# Design review: an antibody Fv against a Nocardiopsis tropica immunity protein

The target is a contact-dependent growth inhibition system immunity protein from Nocardiopsis tropica: MKSYNGKSQILPPPSETPYSHPAKTTRQSMETLEGNFNNLYRLFGSYLHQDWTIEGETLSKVFEQNNALHEICKGIKQEAKLLLEKGYDNQFLDDIFFGQWGAGYEPEADGLDDWHHVLREIVRYCERYTEVE

The starting Fv, with heavy (HC) and light (LC) variable domains: VH: EVQLVQSGPELKKPGASVKVSCKASGYTFTAYAINWVRQAPGQGLEWMGWIRVSRGTTTYADDFKGRFVFSLDTSVSTAYLQISSLKAEDTAVYYCEREGHGINWGQGTLVTVSS VL: DIQVTQSPSSLSASVGDRVTITCITSTDIFFSLNWYQQKPGKVPKLLISGASKLQPGVPSRFSGSGSGTDFTLTISSLQPEDVATYYCLQSFGRFRTFGQGTKVEIK

Predicted starting complex, target first:
């Protein structure tokens, strides 16, 4: 299932370029990320929600303490890398994760500076749980 | 040890304003959002919205956009609900709530709006 | 946006009966459904989080199941102290939605 919030009203999309800063309030915004991000959506909506510390007291502990999360780590890793490659600015990612996906996790909870740092840490944690024997 | 303590009951006339406080203790206030929930007499629970404590950003359910304003004073670990232009149908118990780890709801604040 | 339909709105059962309460959501919320118990004059109490995670101190006769759009709270053997109104809460995404509530009474 991949109902990301509907297609028509959610957030101004960024332009494809990192130098673009679209304010899309007068144009009908397409708030959906380009691509399929179902596994990240599940991570943020189901584990990193507004009361996320019940899942683990740090991002690392969330991954460590939730075995069901390990089953989708390969997908999460691929999607996080793709999102990093697209180069969205921090405010856009905040609007997606907090504004659309209902995240409650804050980068500051683990001393991280922004969402790009969080995404890099997510990749690193997923590598532990997809390659360890 | 972890508590949400709300301000006492309020009796108001239509058109007035009220500000309900919710003081948190026993945990890192900025690590959790605060939800506000309404329960009119004899009715079910209604989620009003939440405030992202770390950033002060708010999300309101559609029925609560306008006259209802969430705010914070992080120096005293307190969240606030302000209701302006009070109407009789605003009569309800208002709860602040933090989900998870044994945190119960605040004890509720009865706001009565009566001529 | 996400709608929740809780059923039944009320039920009456005998001590020892198995009681089942359901919540159906308009979209897939994975496991992000909580169950609350509210006794008259009391604040709501969290029973189950993440569809099936029983909270500390909650009797084992309570269980939750389901994922996606269909969720069930089960009381395996109803006790007199279980008289209450029960609410599900979907907590996926930006908005939270309470079910309408199920009032449970003893015959």
């Amino acid at each position: 299932m991949k109902s990301y919030n509907g297609k028509s009203q959610i957030l101004p999309p960024p332009s494809e370029t990192p130098y673009s800063h679209p304010a899309k309030t007068t144009r009908q915004s397409m708030e959906t990320l380009e691509g399929n991000f179902n596994n990240l959506y599940r991570l943020f909506g189901s584990y990193l929600h507004q009361d996320w510390t019940i899942e683990g007291e740090t991002l690392s502990k969330v991954f460590e303490q939730n075995n069901a999360l390990h089953e989708i780590c390969k997908g999460i890793k691929q999607e996080a890398k793709l999102l990093l490659e697209k180069g969205y600015d921090n405010q856009f990612l905040d609007d997606i994760f907090f504004g659309q996906w209902g995240a409650g996790y804050e980068p500051e909870a683990d001393g991280l500076d922004d969402w790009h740092h969080v995404l890099r840490e997510i990749v690193r944690y997923c590598e532990r749980y997809t390659e360890v024997e | 040890e972890v508590q949400l303590v709300q301000s006492g009951p309020e009796l108001k006339k239509p058109g007035a304003s009220v500000k309900v406080s919710c003081k948190a203790s026993g945990y890192t206030f900025t690590a959790y959002a605060i939800n506000w929930v309404r329960q009119a007499p004899g009715q079910g629970l209604e989620w009003m919205g939440w405030i992202r404590v770390s950033r002060g950003t708010t999300t309101y359910a559609d029925d609560f956009k306008g006259r209802f304003v969430f705010s914070l004073d992080t120096s005293v670990s307190t969240a606030y609900l302000q209701i302006s232009s009070l109407k009789a149908e605003d009569t309800a118990v208002y709860y602040c709530e933090r989900e998870g780890h044994g945190i119960n709801w605040g004890q509720g604040t009865l706001v009565t709006v009566s001529s | 946006d996400i709608q929740v339909t809780q059923s039944p709105s009320s039920l009456s059962a005998s001590v020892g009966d198995r009681v089942t309460i359901t919540c159906i959501t308009s979209t897939d919320i994975f496991f992000s459904l909580n169950w609350y118990q509210q006794k008259p004059g009391k604040v709501p109490k969290l029973l189950i989080s993440g569809a099936s995670k029983l909270q500390p101190g909650v009797p084992s006769r309570f269980s939750g199941s389901g994922s996606g759009t269909d969720f069930t709270l089960t009381i395996s053997s109803l006790q007199p102290e279980d008289v209450a109104t029960y609410y599900c809460l979907q907590s996926f995404g930006r908005f939270r939605t309470f079910g309408q509530g199920t009032k449970v009474e003893i015959k």

The site centres on the target stretch from Tyr41 to Glu55, flanked by Phe98 and the acidic Asp94 and Glu106. Numbering is sequential along each chain, and residues without an HC or LC label belong to the target. All structures and outcomes here are computed predictions, with no binding measured.

## The light chain at Gly45 and Ser46

Step 1 changes LC serine 32 to phenylalanine. The serine hydrogen bonds to Ser46 and the Gly45 backbone. The variant is a far poorer predicted binder, so the starting design remains the reference, the best design so far. No reliable pose emerges, but a ring probably lacks room this close to the helix.

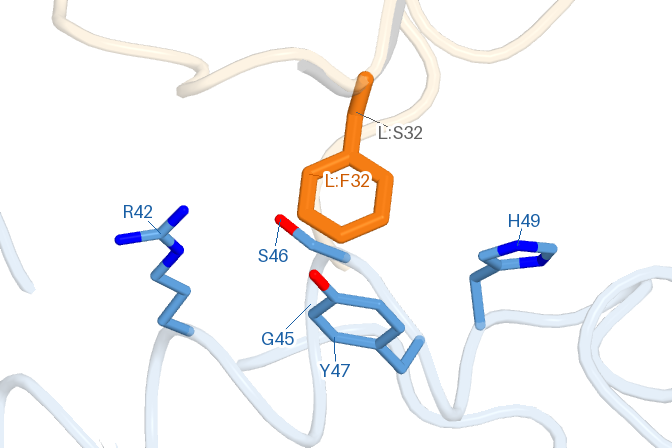
LC serine 32 to phenylalanine near target Gly45 and Ser46, with the old side chain gray, the new one orange and target residues blue. The close-ups each come from a single predicted structure, whose polar contacts are dashed; some don't hold up in repeat predictions, and the text doesn't count them.

## Both chains around Gln50

Step 2 changes HC alanine 31 to lysine, HC alanine 33 to asparagine, HC glutamate 99 to proline and LC lysine 53 to arginine. Neither alanine has a lasting contact, the glutamate grazes Asp51 and Ile54, and the lysine pairs with Glu55. This is a better predicted binder and becomes the reference. HC Pro99 rests against Gln50 and Asp51, while LC Arg53 keeps the salt bridge and adds hydrogen bonds to Asn66 and the Ile54 backbone. Those bonds, or removing a negative charge beside Asp51, may help, though no substitution is isolated.

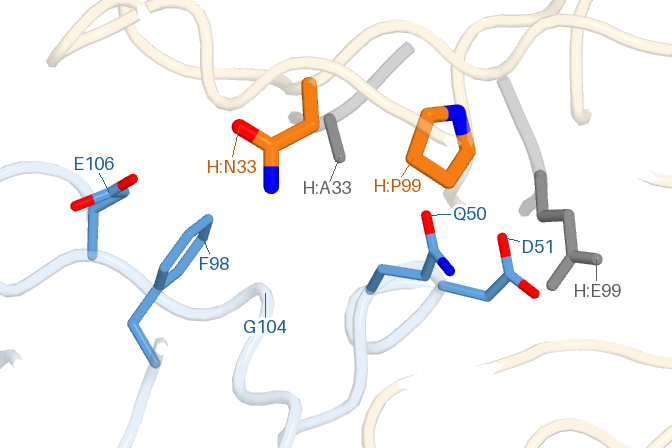
HC glutamate 99 to proline and HC alanine 33 to asparagine, with target Gln50, Asp51 and Glu106.

Step 3 changes HC tryptophan 50 to asparagine, LC phenylalanine 31 to threonine and LC phenylalanine 92 to leucine. The tryptophan lies against Gln50, Phe98 and Gly104, LC Phe31 brushes Arg42, and LC Phe92 covers Tyr41, Gly45 and Ser46. The result is a better predicted binder, and all three carry forward. In a shifted pose, HC Asn50 hydrogen bonds to Gln50 and LC Thr31 to Tyr47, LC Leu92 stays on the helix, and LC Asp28 gains a salt bridge to Arg42. Smaller side chains plausibly let these polar partners meet.

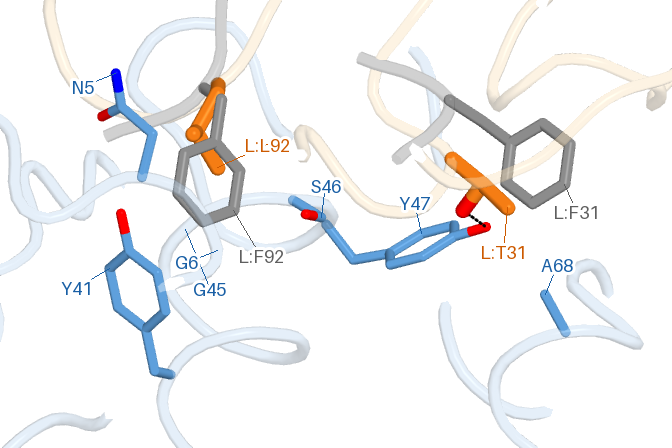
LC phenylalanine 92 to leucine and LC phenylalanine 31 to threonine, with target Gly45, Ser46 and Tyr47.

Step 4 changes HC asparagine 33 to tyrosine, HC arginine 55 to asparagine and HC glycine 100 to leucine. The old residues respectively bond to the Gln50 backbone, pair with Glu106, and skim Thr53 and Ile54. A poorer predicted binder results, and the reference stands. The pose moves, with HC Tyr33 reaching Gln50 and Phe98 but HC Asn55 out of steady contact. Lost hydrogen bonds to Asp51 and Glu57 may add to the cost.

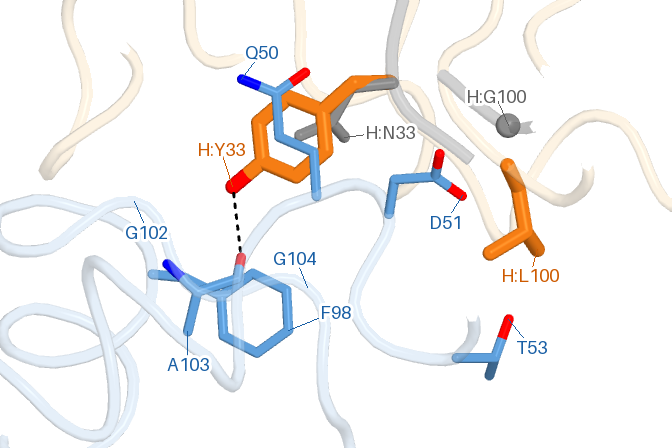
HC asparagine 33 to tyrosine and HC glycine 100 to leucine, with target Gln50, Asp51 and Phe98.

## Close contacts from Gly45 to Gln50

Step 5 changes LC serine 91 to alanine, where the serine only grazes Gly45 and His49. The variant is a comparable predicted binder and is not kept. Alanine makes the same faint contacts, suggesting that the hydroxyl adds little.

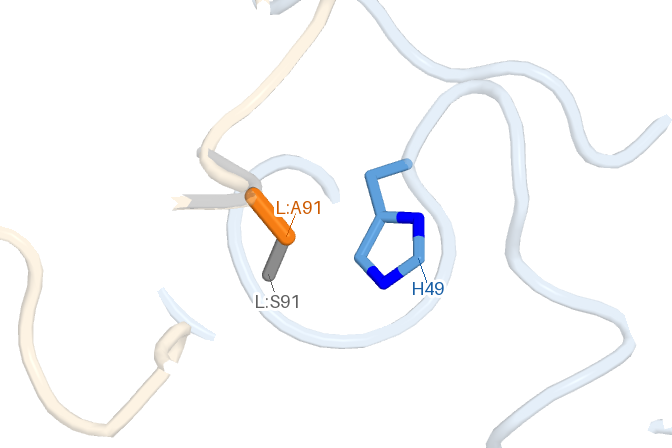
LC serine 91 to alanine beside target His49.

Step 6 changes LC serine 32 to alanine. The serine now sits against Ser46 and hydrogen bonds to it. Alanine gives a better predicted binder and the new reference. It still touches Ser46, and LC Phe30 gains contact with Ala68. A close fit seems to matter more here than the hydrogen bond, which may not repay the cost of stripping water from the hydroxyl.

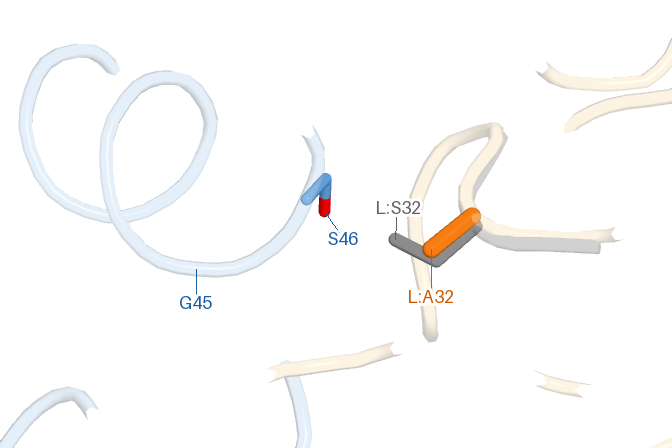
LC serine 32 to alanine beside target Gly45 and Ser46.

Step 7 changes HC asparagine 50 to tryptophan, restoring the starting residue. The asparagine touches and hydrogen bonds to Gln50. The reversion is a poorer predicted binder and is dropped. Tryptophan keeps both interactions, but HC Tyr32 loses its bond to Glu57, and LC Ile29 and LC Phe30 lose contacts with Ser46. Its bulk may disturb how the other loops sit.

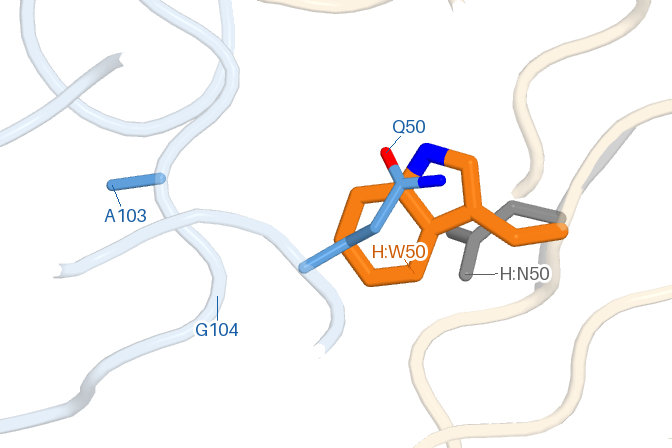
HC asparagine 50 to tryptophan, with target Gln50, Ala103 and Gly104.

## The flanks at Arg42 and Phe98

Step 8 changes LC aspartate 28 to serine, LC phenylalanine 30 to isoleucine, LC serine 91 to threonine and LC glycine 93 to leucine. The aspartate pairs with Arg42, and the ring lies among Arg42, Ser46, Tyr47, Ala68 and Ile72. The serine touches His49, and the glycine makes backbone bonds with Gly45 and Gln50. This set makes a poorer predicted binder and is discarded. LC Leu93 keeps those bonds and reaches Tyr41 and Trp101, but the salt bridge disappears and LC Ile30 touches only Arg42. The losses probably outweigh the added packing.

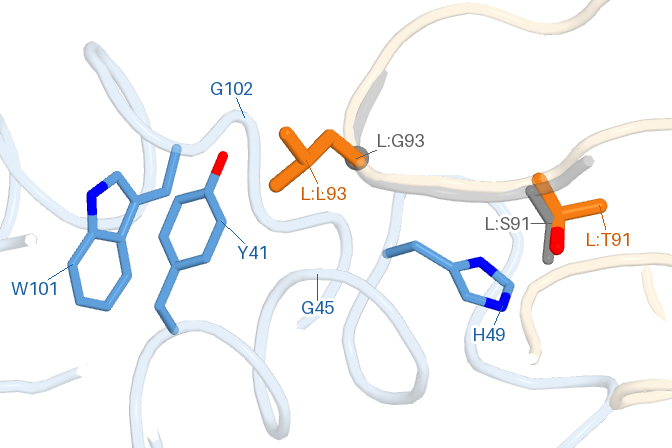
LC glycine 93 to leucine and LC serine 91 to threonine, with target Tyr41, His49 and Trp101.

Step 9 changes HC tyrosine 32 to phenylalanine, HC arginine 52 to tyrosine, LC glycine 50 to serine and LC arginine 94 to glycine. HC Tyr32 touches Thr53 and bonds to Glu57, while HC Arg52 touches Phe98 and bonds to the Ala103 backbone. LC Gly50 skims Tyr47 and Glu55, and LC Arg94 bonds to the Phe98 and Gly99 backbone. The reference holds, as the variant is a poorer predicted binder. LC Ser50 gains a bond to Glu55, but the other three positions lose their hydrogen bonds, likely an unfavourable trade.

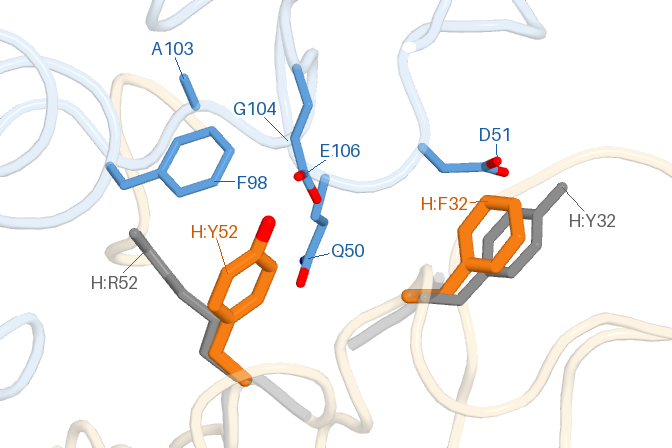
HC arginine 52 to tyrosine and HC tyrosine 32 to phenylalanine, with target Asp51, Phe98 and Ala103.

Step 10 changes HC asparagine 50 to tryptophan, LC alanine 32 to phenylalanine and LC arginine 94 to proline. Their main partners are Gln50, Ser46 and the Phe98–Gly99 backbone, respectively. The variant, a far poorer predicted binder, is set aside. LC Phe32 meets Gly45 and Ser46 in a displaced pose, and the proline makes only faint contact. Crowding is a plausible cause, since both aromatic substitutions were unfavourable alone.

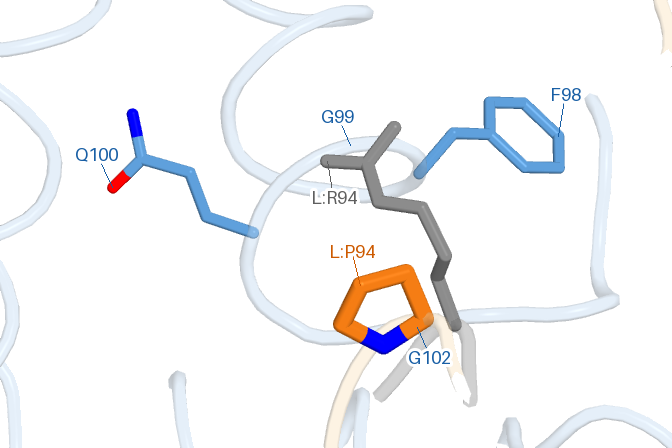
LC arginine 94 to proline, with target Phe98, Gly99 and Gly102.

Step 11 changes HC arginine 52 to threonine, LC phenylalanine 30 to histidine, LC glycine 50 to serine and LC leucine 92 to valine. The arginine contacts Phe98 and Ala103, the ring spans the patch between Arg42 and Ile72, the glycine skims Tyr47 and Glu55, and the leucine covers Gly45 and Ser46. Together they give a much poorer predicted binder, and none is kept. As the pose shifts, LC His30 bonds to Arg42 and Tyr47 but leaves Ala68 and Ile72, and LC Val92 scarcely reaches the helix. New polar bonds apparently cannot replace the lost packing.

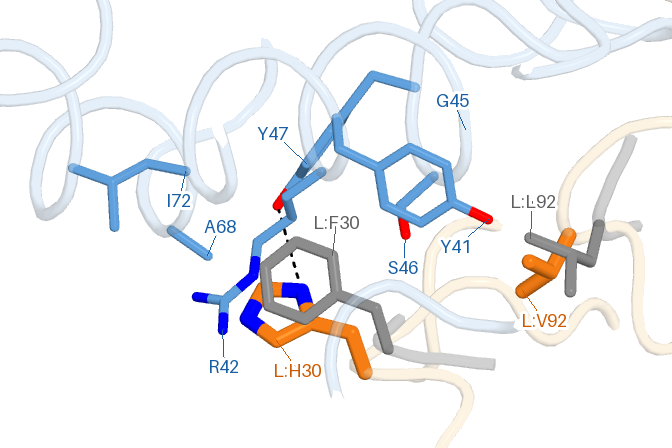
LC phenylalanine 30 to histidine and LC leucine 92 to valine, with target Arg42, Ser46, Tyr47 and Ile72.

## The light chain loops and the rim

Step 12 changes HC valine 53 to threonine, LC alanine 32 to phenylalanine and LC serine 91 to glycine. The valine has no stable contact, the alanine touches Ser46, and the serine touches His49. This is a far poorer predicted binder, leaving the reference unchanged. LC Phe32 lies on Tyr41, Gly45 and Ser46, but the pose moves and heavy chain bonds to Gln50, Asp51 and Glu57 break. The ring may be acting as a wedge.

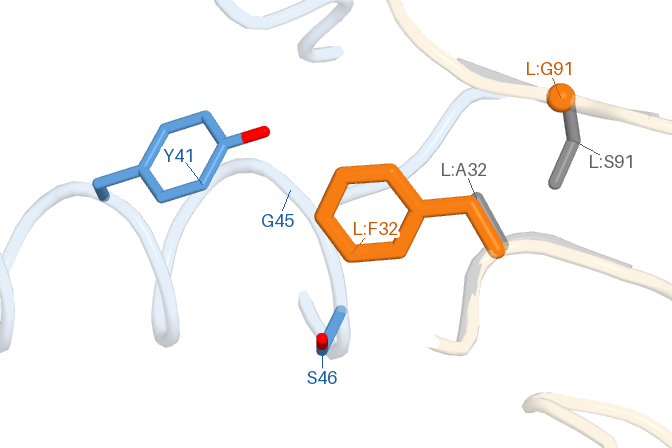
LC alanine 32 to phenylalanine and LC serine 91 to glycine, with target Tyr41, Gly45 and Ser46.

Step 13 changes HC tyrosine 32 to lysine, LC threonine 27 to isoleucine, LC phenylalanine 30 to arginine and LC arginine 94 to leucine. In order, the old residues contact Thr53 and Glu57, Asn5, the patch beside Arg42, and the Phe98–Gly99 backbone. A much poorer predicted binder emerges and is dropped. In the altered pose HC Lys32 pairs with Glu57, but LC Arg30 brings positive charge close to Arg42. Repulsion and lost ring packing are likely contributors.

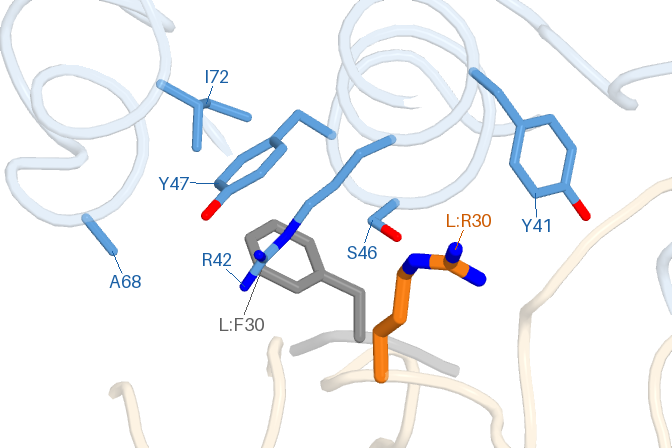
LC phenylalanine 30 to arginine, with target Tyr41, Arg42 and Ile72.

Step 14 changes LC arginine 94 to serine. The arginine bonds to the Phe98–Gly99 backbone and rests on Gly102. The variant is about as good a predicted binder, and the reference stays. Serine only brushes Gln50 and Gly102, so the arginine's bonds appear dispensable, and their loss alone is unlikely to explain steps 9, 10 and 13.

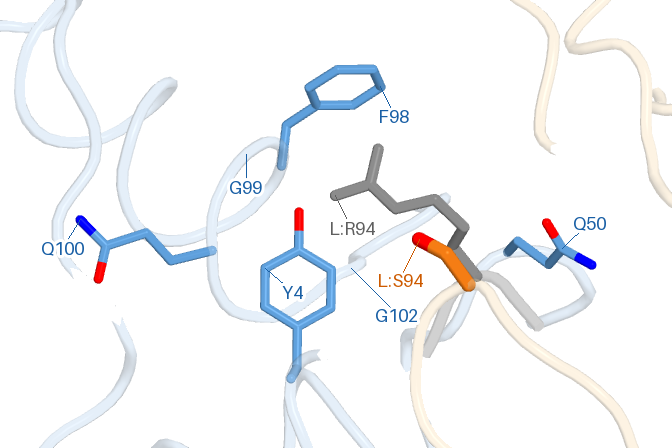
LC arginine 94 to serine, with target Gln50, Phe98, Gly99 and Gly102.

Step 15 changes LC threonine 27 to valine, LC arginine 53 to leucine, LC leucine 92 to glycine and LC arginine 94 to glutamine. The threonine touches Asn5, LC Arg53 bonds to Asn66 and the Ile54 backbone, the leucine covers Gly45 and Ser46, and LC Arg94 bonds to the Phe98–Gly99 backbone. The combination is a far poorer predicted binder and is not adopted. The pose shifts, LC Leu53 retains only packing on Gln65, and LC Gly92 hardly meets the helix. Given step 14, these losses seem likelier causes than the change at LC position 94.

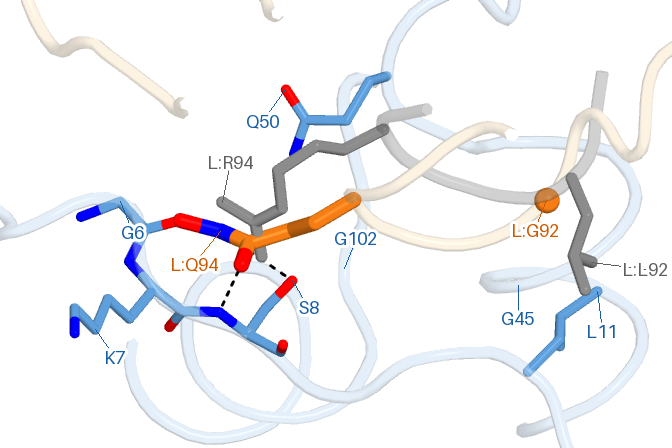
LC arginine 94 to glutamine and LC leucine 92 to glycine, with target Gly45, Gln50 and Gly102.

## The whole interface

The best design is the step 6 reference, a far better predicted binder than the start, carrying the substitutions of steps 2, 3 and 6: VH: EVQLVQSGPELKKPGASVKVSCKASGYTFTKYNINWVRQAPGQGLEWMGNIRVSRGTTTYADDFKGRFVFSLDTSVSTAYLQISSLKAEDTAVYYCERPGHGINWGQGTLVTVSS VL: DIQVTQSPSSLSASVGDRVTITCITSTDIFTALNWYQQKPGKVPKLLISGASRLQPGVPSRFSGSGSGTDFTLTISSLQPEDVATYYCLQSLGRFRTFGQGTKVEIK

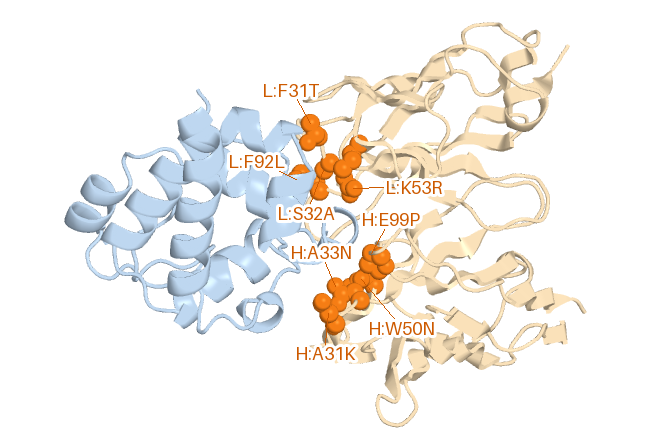
The final complex, with the target pale blue, the binder pale orange and side chains that differ from the start as orange spheres.

The predictions favor a light chain seated close against Gly45 and Ser46, with alanine at LC position 32, and asparagine over tryptophan at HC position 50, facing Gln50. Single substitutions support both choices.

Grouped substitutions suggest, less firmly, keeping the aromatic LC Phe30 against Tyr47, Ala68 and Ile72, and the aliphatic LC Leu92 on the helix. Around them, the models favor matched polar partners: LC Asp28 with Arg42, LC Thr31 with Tyr47, LC Arg53 with Asn66, HC Tyr32 with Glu57, HC Arg52 with the Ala103 backbone, and HC Arg55 with Asp94 and Glu106. Uncharged HC Pro99 appears to suit the space beside Asp51.

LC position 91 tolerates alanine, and LC position 94 tolerates serine. The predictions weigh against phenylalanine at LC position 32 and, more tentatively, against positive charge beside Arg42 or trading away the packing at LC positions 30 and 92.